# Nanobody design against a Penicillium fucose-specific lectin

The target is a fucose-specific lectin from Penicillium, or possibly one domain of it. Its site is a patch of strands and adjoining loops, approached by a 118-residue nanobody (VHH).

Target sequence: MKEESDNRSLEDEIVHPSTASSTIANGEILVVSEDINGANHGDVLISSATNPSKTVYQVTSNISINRRKPKLVLSHDGKLIAHLFHHWMTGYKIGVDRYGSGDESRMQWVELKRDGFATLKKSYSFDWNGRTYILARMRGENGHGTDSELNKGWRNYKVVEKDGEPVAIFTADASEKDKGILALRSGLDPDVKVFAVIAIMEWREVARRQRHTAGGVVS

Starting nanobody: QVQLVESGGGLVQAGGSLRLSCAASGSSISSLLMGWYRQAPGKQRDFLAVIAYIGVFDYADSVKGRFTISRDNAKNTAYLQMNSLKVEDTAVYYCAALTPSRGVYVYWGQGTQVTVSS

All structures and binding outcomes here are computed, and none is measured experimentally. Numbering runs sequentially along each chain, without an antibody numbering scheme.

Initially, the binder's CDR2 lies against target Ala25, Ile29 and Thr171, while CDR3 covers target Val31, Glu34 and Pro52. Each candidate carries substitutions on the current lead, at first the starting nanobody.

## 1. Pro100→Leu

The prediction for Pro100→Leu in CDR3 is that binding goes down. Proline packs against target Ser33, Asp173, Lys179 and Gly180. Leucine reaches target Val31 and hydrogen-bonds to Lys179, but leaves Ser33 and Asp173, and binder Ser101 loses its backbone bond to target Glu34. Proline's rigidity may hold this loop in register.

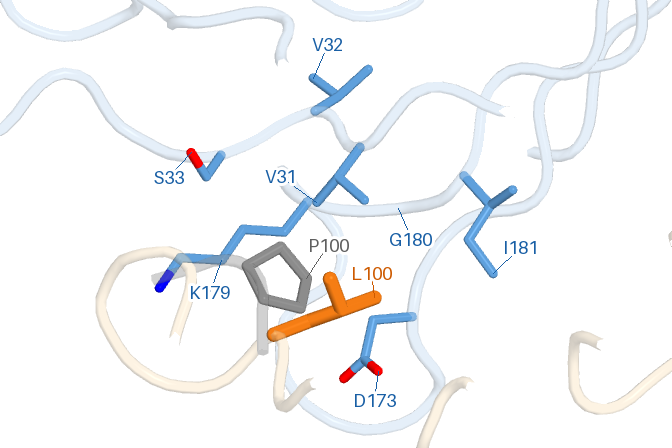
Pro100→Leu near target Ser33, Asp173 and Lys179, with the old side chain gray, the new one orange and target residues blue. These views use one predicted model apiece and draw its polar contacts as dashes; the text goes by what most predictions agree on, which may be fewer bonds.

## 2. Ile51→Pro

Applied to this binder, Ile51→Pro in CDR2 is predicted to be strongly detrimental. Isoleucine touches target Val15, whereas the variant cannot be placed reliably. Proline lacks a backbone NH and may distort the strand leading into CDR2.

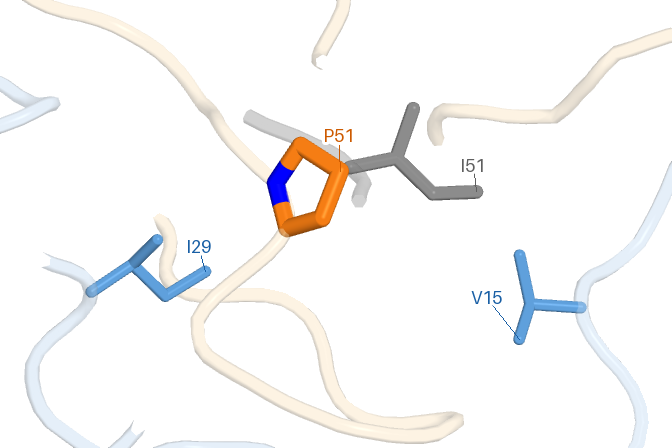
Ile51→Pro, laid onto the earlier pose, with target Val15 and Ile29.

## 3. Gly103→Arg

Compared with the current lead, the binder carrying Gly103→Arg in CDR3 gains predicted affinity. Glycine makes a backbone bond to target Glu34. In a shifted pose, arginine instead lies against target Ser33 and Leu45 and hydrogen-bonds to Ser53 and Thr55. Its reach and polar tip plausibly suit these neighbors. This becomes the current lead.

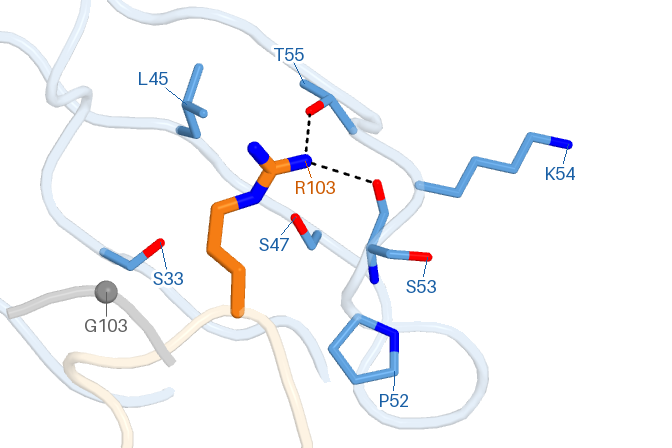
Gly103→Arg, with the old binder laid onto the new pose, near target Ser33, Leu45, Ser53 and Thr55.

## 4. Val56→Thr, Phe57→Ala

For Val56→Thr with Phe57→Ala, both in CDR2, predicted binding is up. Threonine keeps valine's contacts with target Ile29 and Ala183, and adds a hydrogen bond to the Ile24 backbone. Alanine gives up phenylalanine's packing on target Pro17, Ala25 and Asn26, but its backbone now pairs with Gly27 as well as Ala25. The shifted pose may pair the backbones better, though neither substitution is tested alone. Both carry forward.

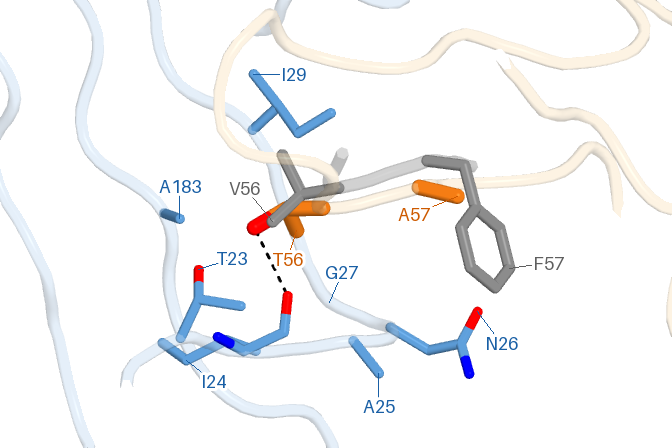
Val56→Thr and Phe57→Ala beside target Ile24, Ala25, Gly27 and Ile29.

## 5. Ser28→Asp, Ser30→Glu, Tyr53→Phe, Leu98→Ile

Together, Ser28→Asp, Ser30→Glu, Tyr53→Phe and Leu98→Ile are predicted to harm binding severely. In CDR1, Asp28 makes no lasting contact, and Glu30 trades serine's hydrogen bond to target Glu149 for a salt bridge with Lys152. Phe53 leaves target Leu150, Thr171 and Ile181 for Glu149, while Ile98 loses target Ala49. The salt bridge apparently cannot offset the changes in pose and packing.

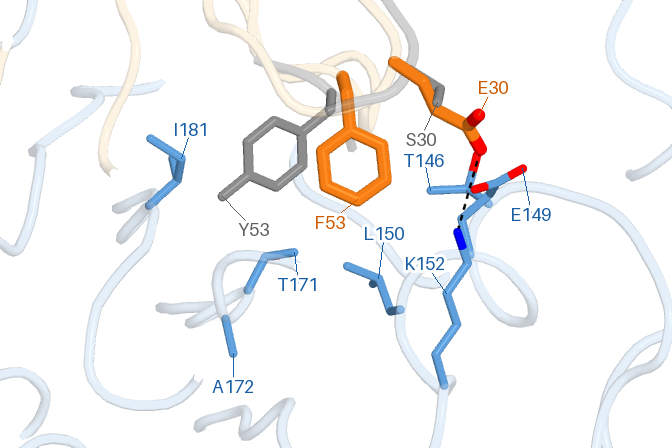
Tyr53→Phe and Ser30→Glu near target Glu149, Leu150, Lys152 and Thr171.

## 6. Ser30→Trp, Ile54→Phe, Asp58→Ser, Arg103→Trp

Against the current lead, the candidate with Ser30→Trp, Ile54→Phe, Asp58→Ser and Arg103→Trp shows a large loss of predicted affinity. Trp30 finds no partner, Phe54 exchanges target Ile169 and Ile181 for Met138, and Ser58 only grazes target Gly27 and Ile29. Trp103 rests on target Pro52 without arginine's hydrogen bonds. The pose moves, perhaps to accommodate the aromatic rings.

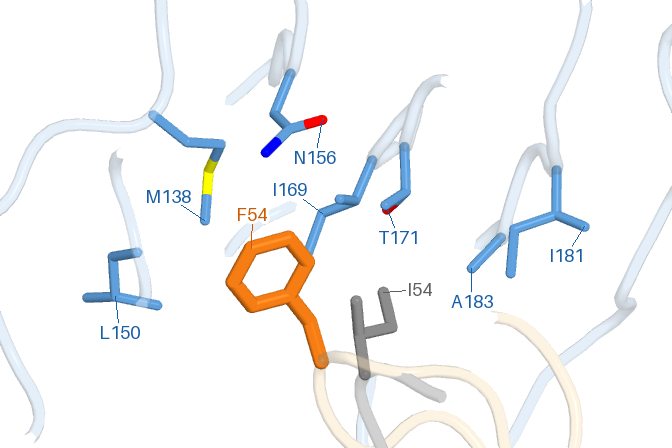
Ile54→Phe among target Met138, Ile169, Thr171 and Ile181.

## 7. Ser31→Gly, Gly55→Met, Thr56→Ala, Leu98→Phe

The prediction for Ser31→Gly, Gly55→Met, Thr56→Ala and Leu98→Phe is sharply weaker binding. Positions 31 and 55 lose their faint contacts, and Phe98 swaps target Ala49 for Val31 as the pose shifts. Ala56 retains only target Ile29, lacking the hydroxyl and branch that let threonine bond and pack. That loss is a plausible contributor.

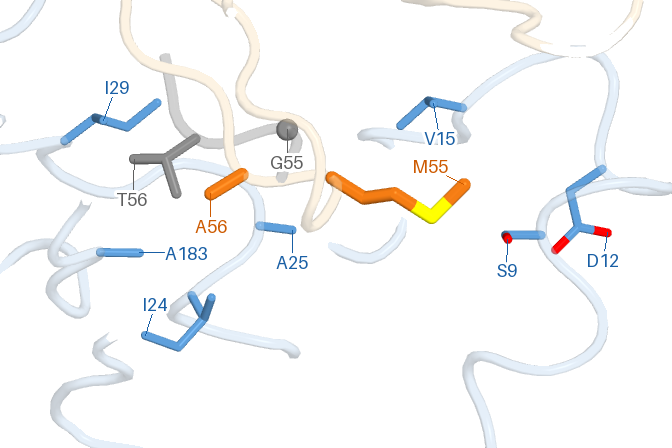
Thr56→Ala and Gly55→Met near target Ile24, Ala25 and Ile29.

## 8. Ser31→Ala, Gly55→Asp, Thr56→Ser, Tyr105→Trp

Applied together, Ser31→Ala, Gly55→Asp, Thr56→Ser and Tyr105→Trp are predicted to be very damaging. Ala31 and Asp55 offer little contact, and Trp105 reproduces tyrosine's interactions. Ser56 keeps the bond to target Ile24 but loses Gly27, Ile29 and Ala183, while binder Ala57 switches backbone partner from target Ala25 to Ile24. Threonine's methyl may matter, although losing the flexibility of Gly55 could too.

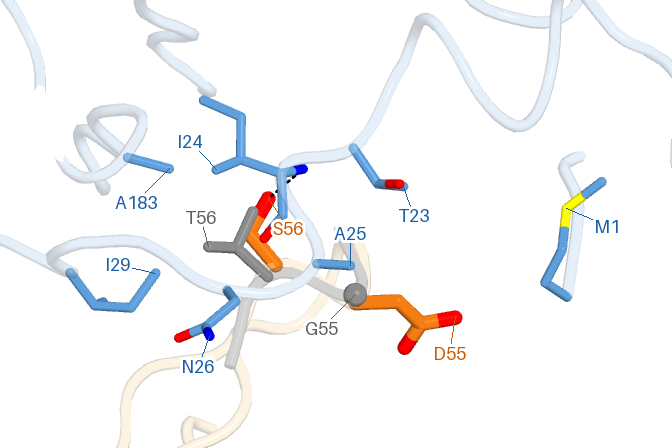
Thr56→Ser and Gly55→Asp near target Thr23, Ile24 and Ile29.

## 9. Ser30→Thr, Leu33→Asn, Tyr59→Leu, Arg103→Ile

Relative to the current lead, the binder with Ser30→Thr, Leu33→Asn, Tyr59→Leu and Arg103→Ile loses much of its predicted affinity. No dependable pose emerges, so the cause is uncertain. Asparagine puts a polar group where leucine met target Ile181, and isoleucine cannot make arginine's side-chain hydrogen bonds.

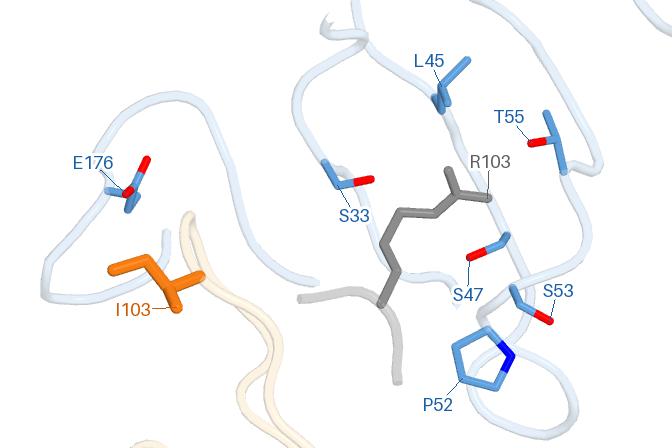
Arg103→Ile, laid onto the earlier pose, near target Leu45, Ser53 and Thr55.

## 10. Val50→Tyr, Arg103→Glu

For Val50→Tyr with Arg103→Glu, predicted binding is far down. The complex is too uncertain to assign contacts. Tyrosine may crowd target Ala49, which valine packs against, and glutamate cannot donate hydrogen bonds as arginine's tip does.

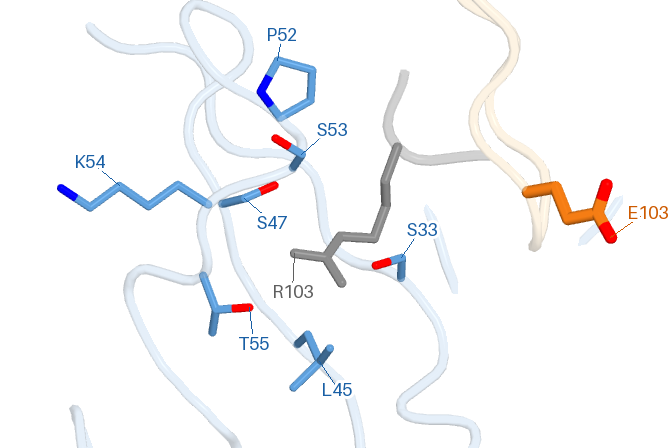
Arg103→Glu, laid onto the earlier pose, near target Ser33, Ser53 and Thr55.

## 11. Ile54→Leu, Asp58→Leu, Leu98→Asp, Arg103→Tyr

In combination, Ile54→Leu, Asp58→Leu, Leu98→Asp and Arg103→Tyr are predicted to be highly detrimental. Again there is no trustworthy pose. Asp98 brings charge to a nonpolar contact with target Ala49 and Pro52, which is one possible cause among several.

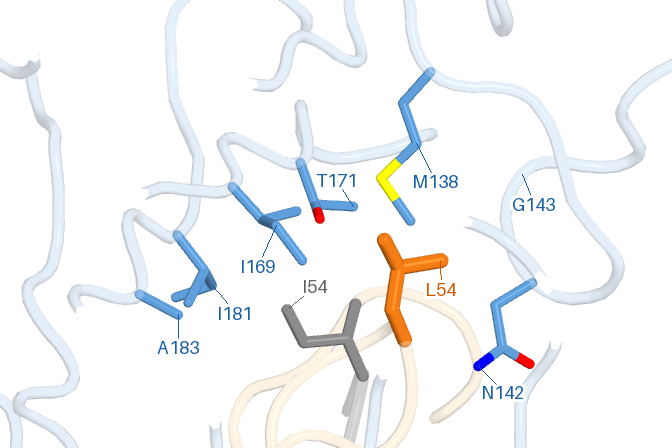
Ile54→Leu near target Ile169, Thr171 and Ile181.

## 12. Tyr53→Gly

Compared with the current lead, the binder carrying Tyr53→Gly in CDR2 has essentially unchanged predicted affinity. The ring's packing on target Leu150, Thr171 and Ile181 disappears, but binder Leu33, Leu98 and Pro100 pick up target Ile29, Val31 and Ile181, respectively. These may compensate, leaving the ring dispensable. The current lead stays.

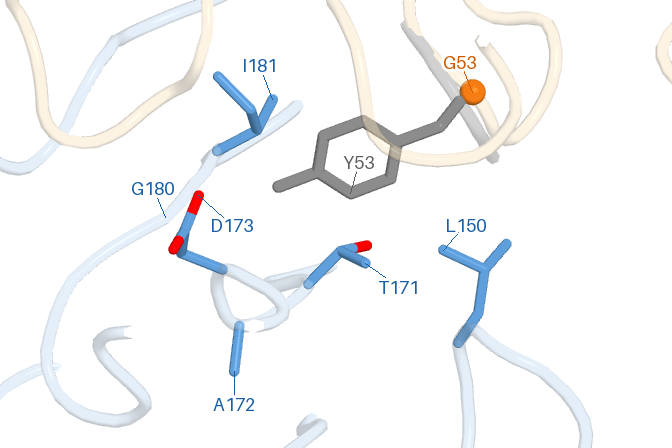
Tyr53→Gly near target Leu150, Thr171 and Ile181.

## 13. Leu33→Ala, Tyr53→Gly, Asp58→Glu, Arg103→Gly

The prediction for Leu33→Ala, Tyr53→Gly, Asp58→Glu and Arg103→Gly is stronger binding. Aspartate touched only target Gly27, whereas the longer Glu58 also reaches Glu28 and Thr50 and hydrogen-bonds to the Ile29 backbone. Gly103 gives up arginine's contacts and restores the backbone bond to target Glu34.

Ala33 and Gly53 make little or no contact. Their small size may permit the shifted pose, in which binder Ser31 engages target Asp173 and Ala174. No single substitution can take the credit, and all four enter the current lead.

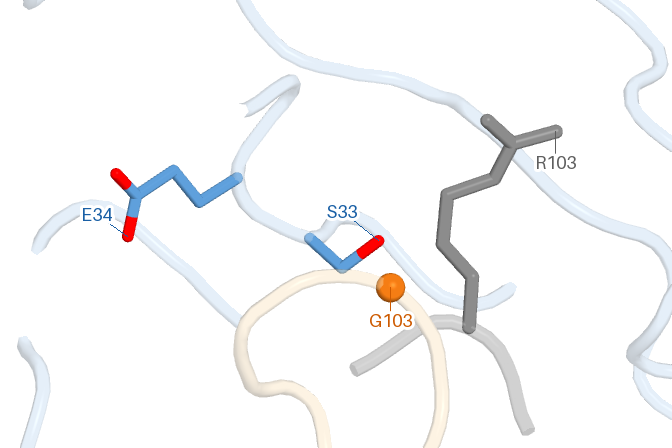
Arg103→Gly, with the old binder laid onto the new pose, beside target Ser33 and Glu34.

## 14. Ser31→Asp, Thr56→Val

Applied to this binder, Ser31→Asp with Thr56→Val is predicted to be detrimental. Asp31 keeps serine's contacts, though it places a negative charge beside target Asp173. Val56 preserves much of threonine's packing but loses target Asn26, Gly27 and the hydrogen bond to Ile24. Either change could be responsible.

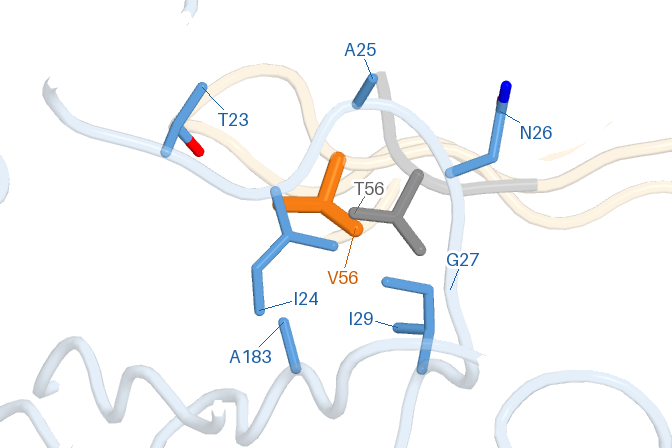
Thr56→Val near target Ile24, Asn26, Gly27 and Ile29.

## 15. Ser30→Ile

Against the current lead, the binder carrying Ser30→Ile in CDR1 shows about the same predicted affinity. Serine has no steady partner here. Isoleucine reaches target Glu149 and Leu150, and binder Ser31 gains a hydrogen bond to target Asp173. These additions appear to contribute little, and the substitution is not kept.

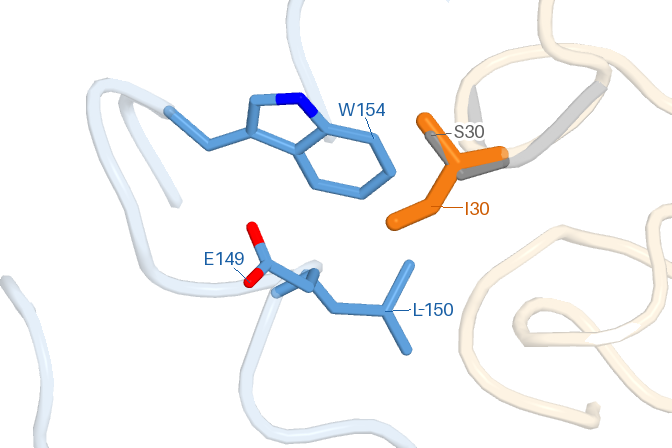
Ser30→Ile, with the old binder laid onto the new pose, near target Glu149 and Leu150.

## The resulting design and what the target favors

Candidate 13 is the best overall, with a confidently modelled interface and far better predicted binding than the start. Its net substitutions are Leu33→Ala, Tyr53→Gly, Val56→Thr, Phe57→Ala and Asp58→Glu.

Final sequence: QVQLVESGGGLVQAGGSLRLSCAASGSSISSLAMGWYRQAPGKQRDFLAVIAGIGTAEYADSVKGRFTISRDNAKNTAYLQMNSLKVEDTAVYYCAALTPSRGVYVYWGQGTQVTVSS

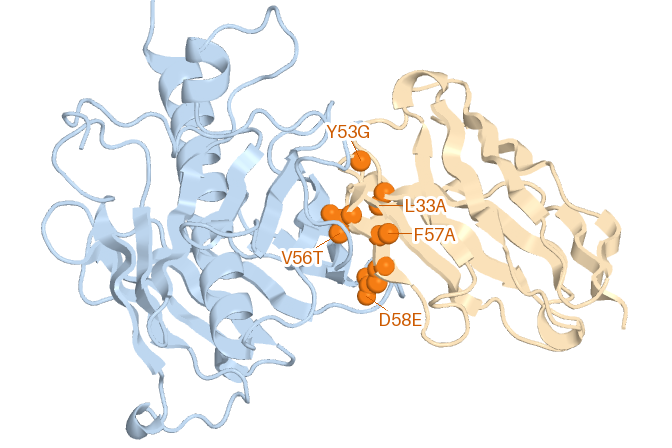
The whole final complex, with the target pale blue, the binder pale orange and side chains that differ from the start as orange spheres.

The predictions favor a CDR2 that follows the target backbone from Thr23 to Ile29. Binder Thr56 offers both a hydroxyl and a methyl, small Ala57 pairs through its backbone, and Glu58 has the length to reach target Ile29. This evidence comes from combined substitutions.

In CDR3, they favor rigid Pro100 and backbone bonds from Ser101 and Gly103 to target Glu34, although Arg103 suits an alternative pose. Nonpolar Leu98, Val104 and Val106 cover the target's Val31, Ala49 and Pro52 patch. Elsewhere, binder Ser31 bonds to target Ala174, and framework Tyr37 and Phe47 meet target Ala49 and Thr50.

Binder positions 33 and 53 can be small, and extra packing at 30 brings no clear gain. The predictions argue against proline at 51 and leucine at 100 and, less directly, against replacing Thr56, enlarging Val50 or putting charge at 98.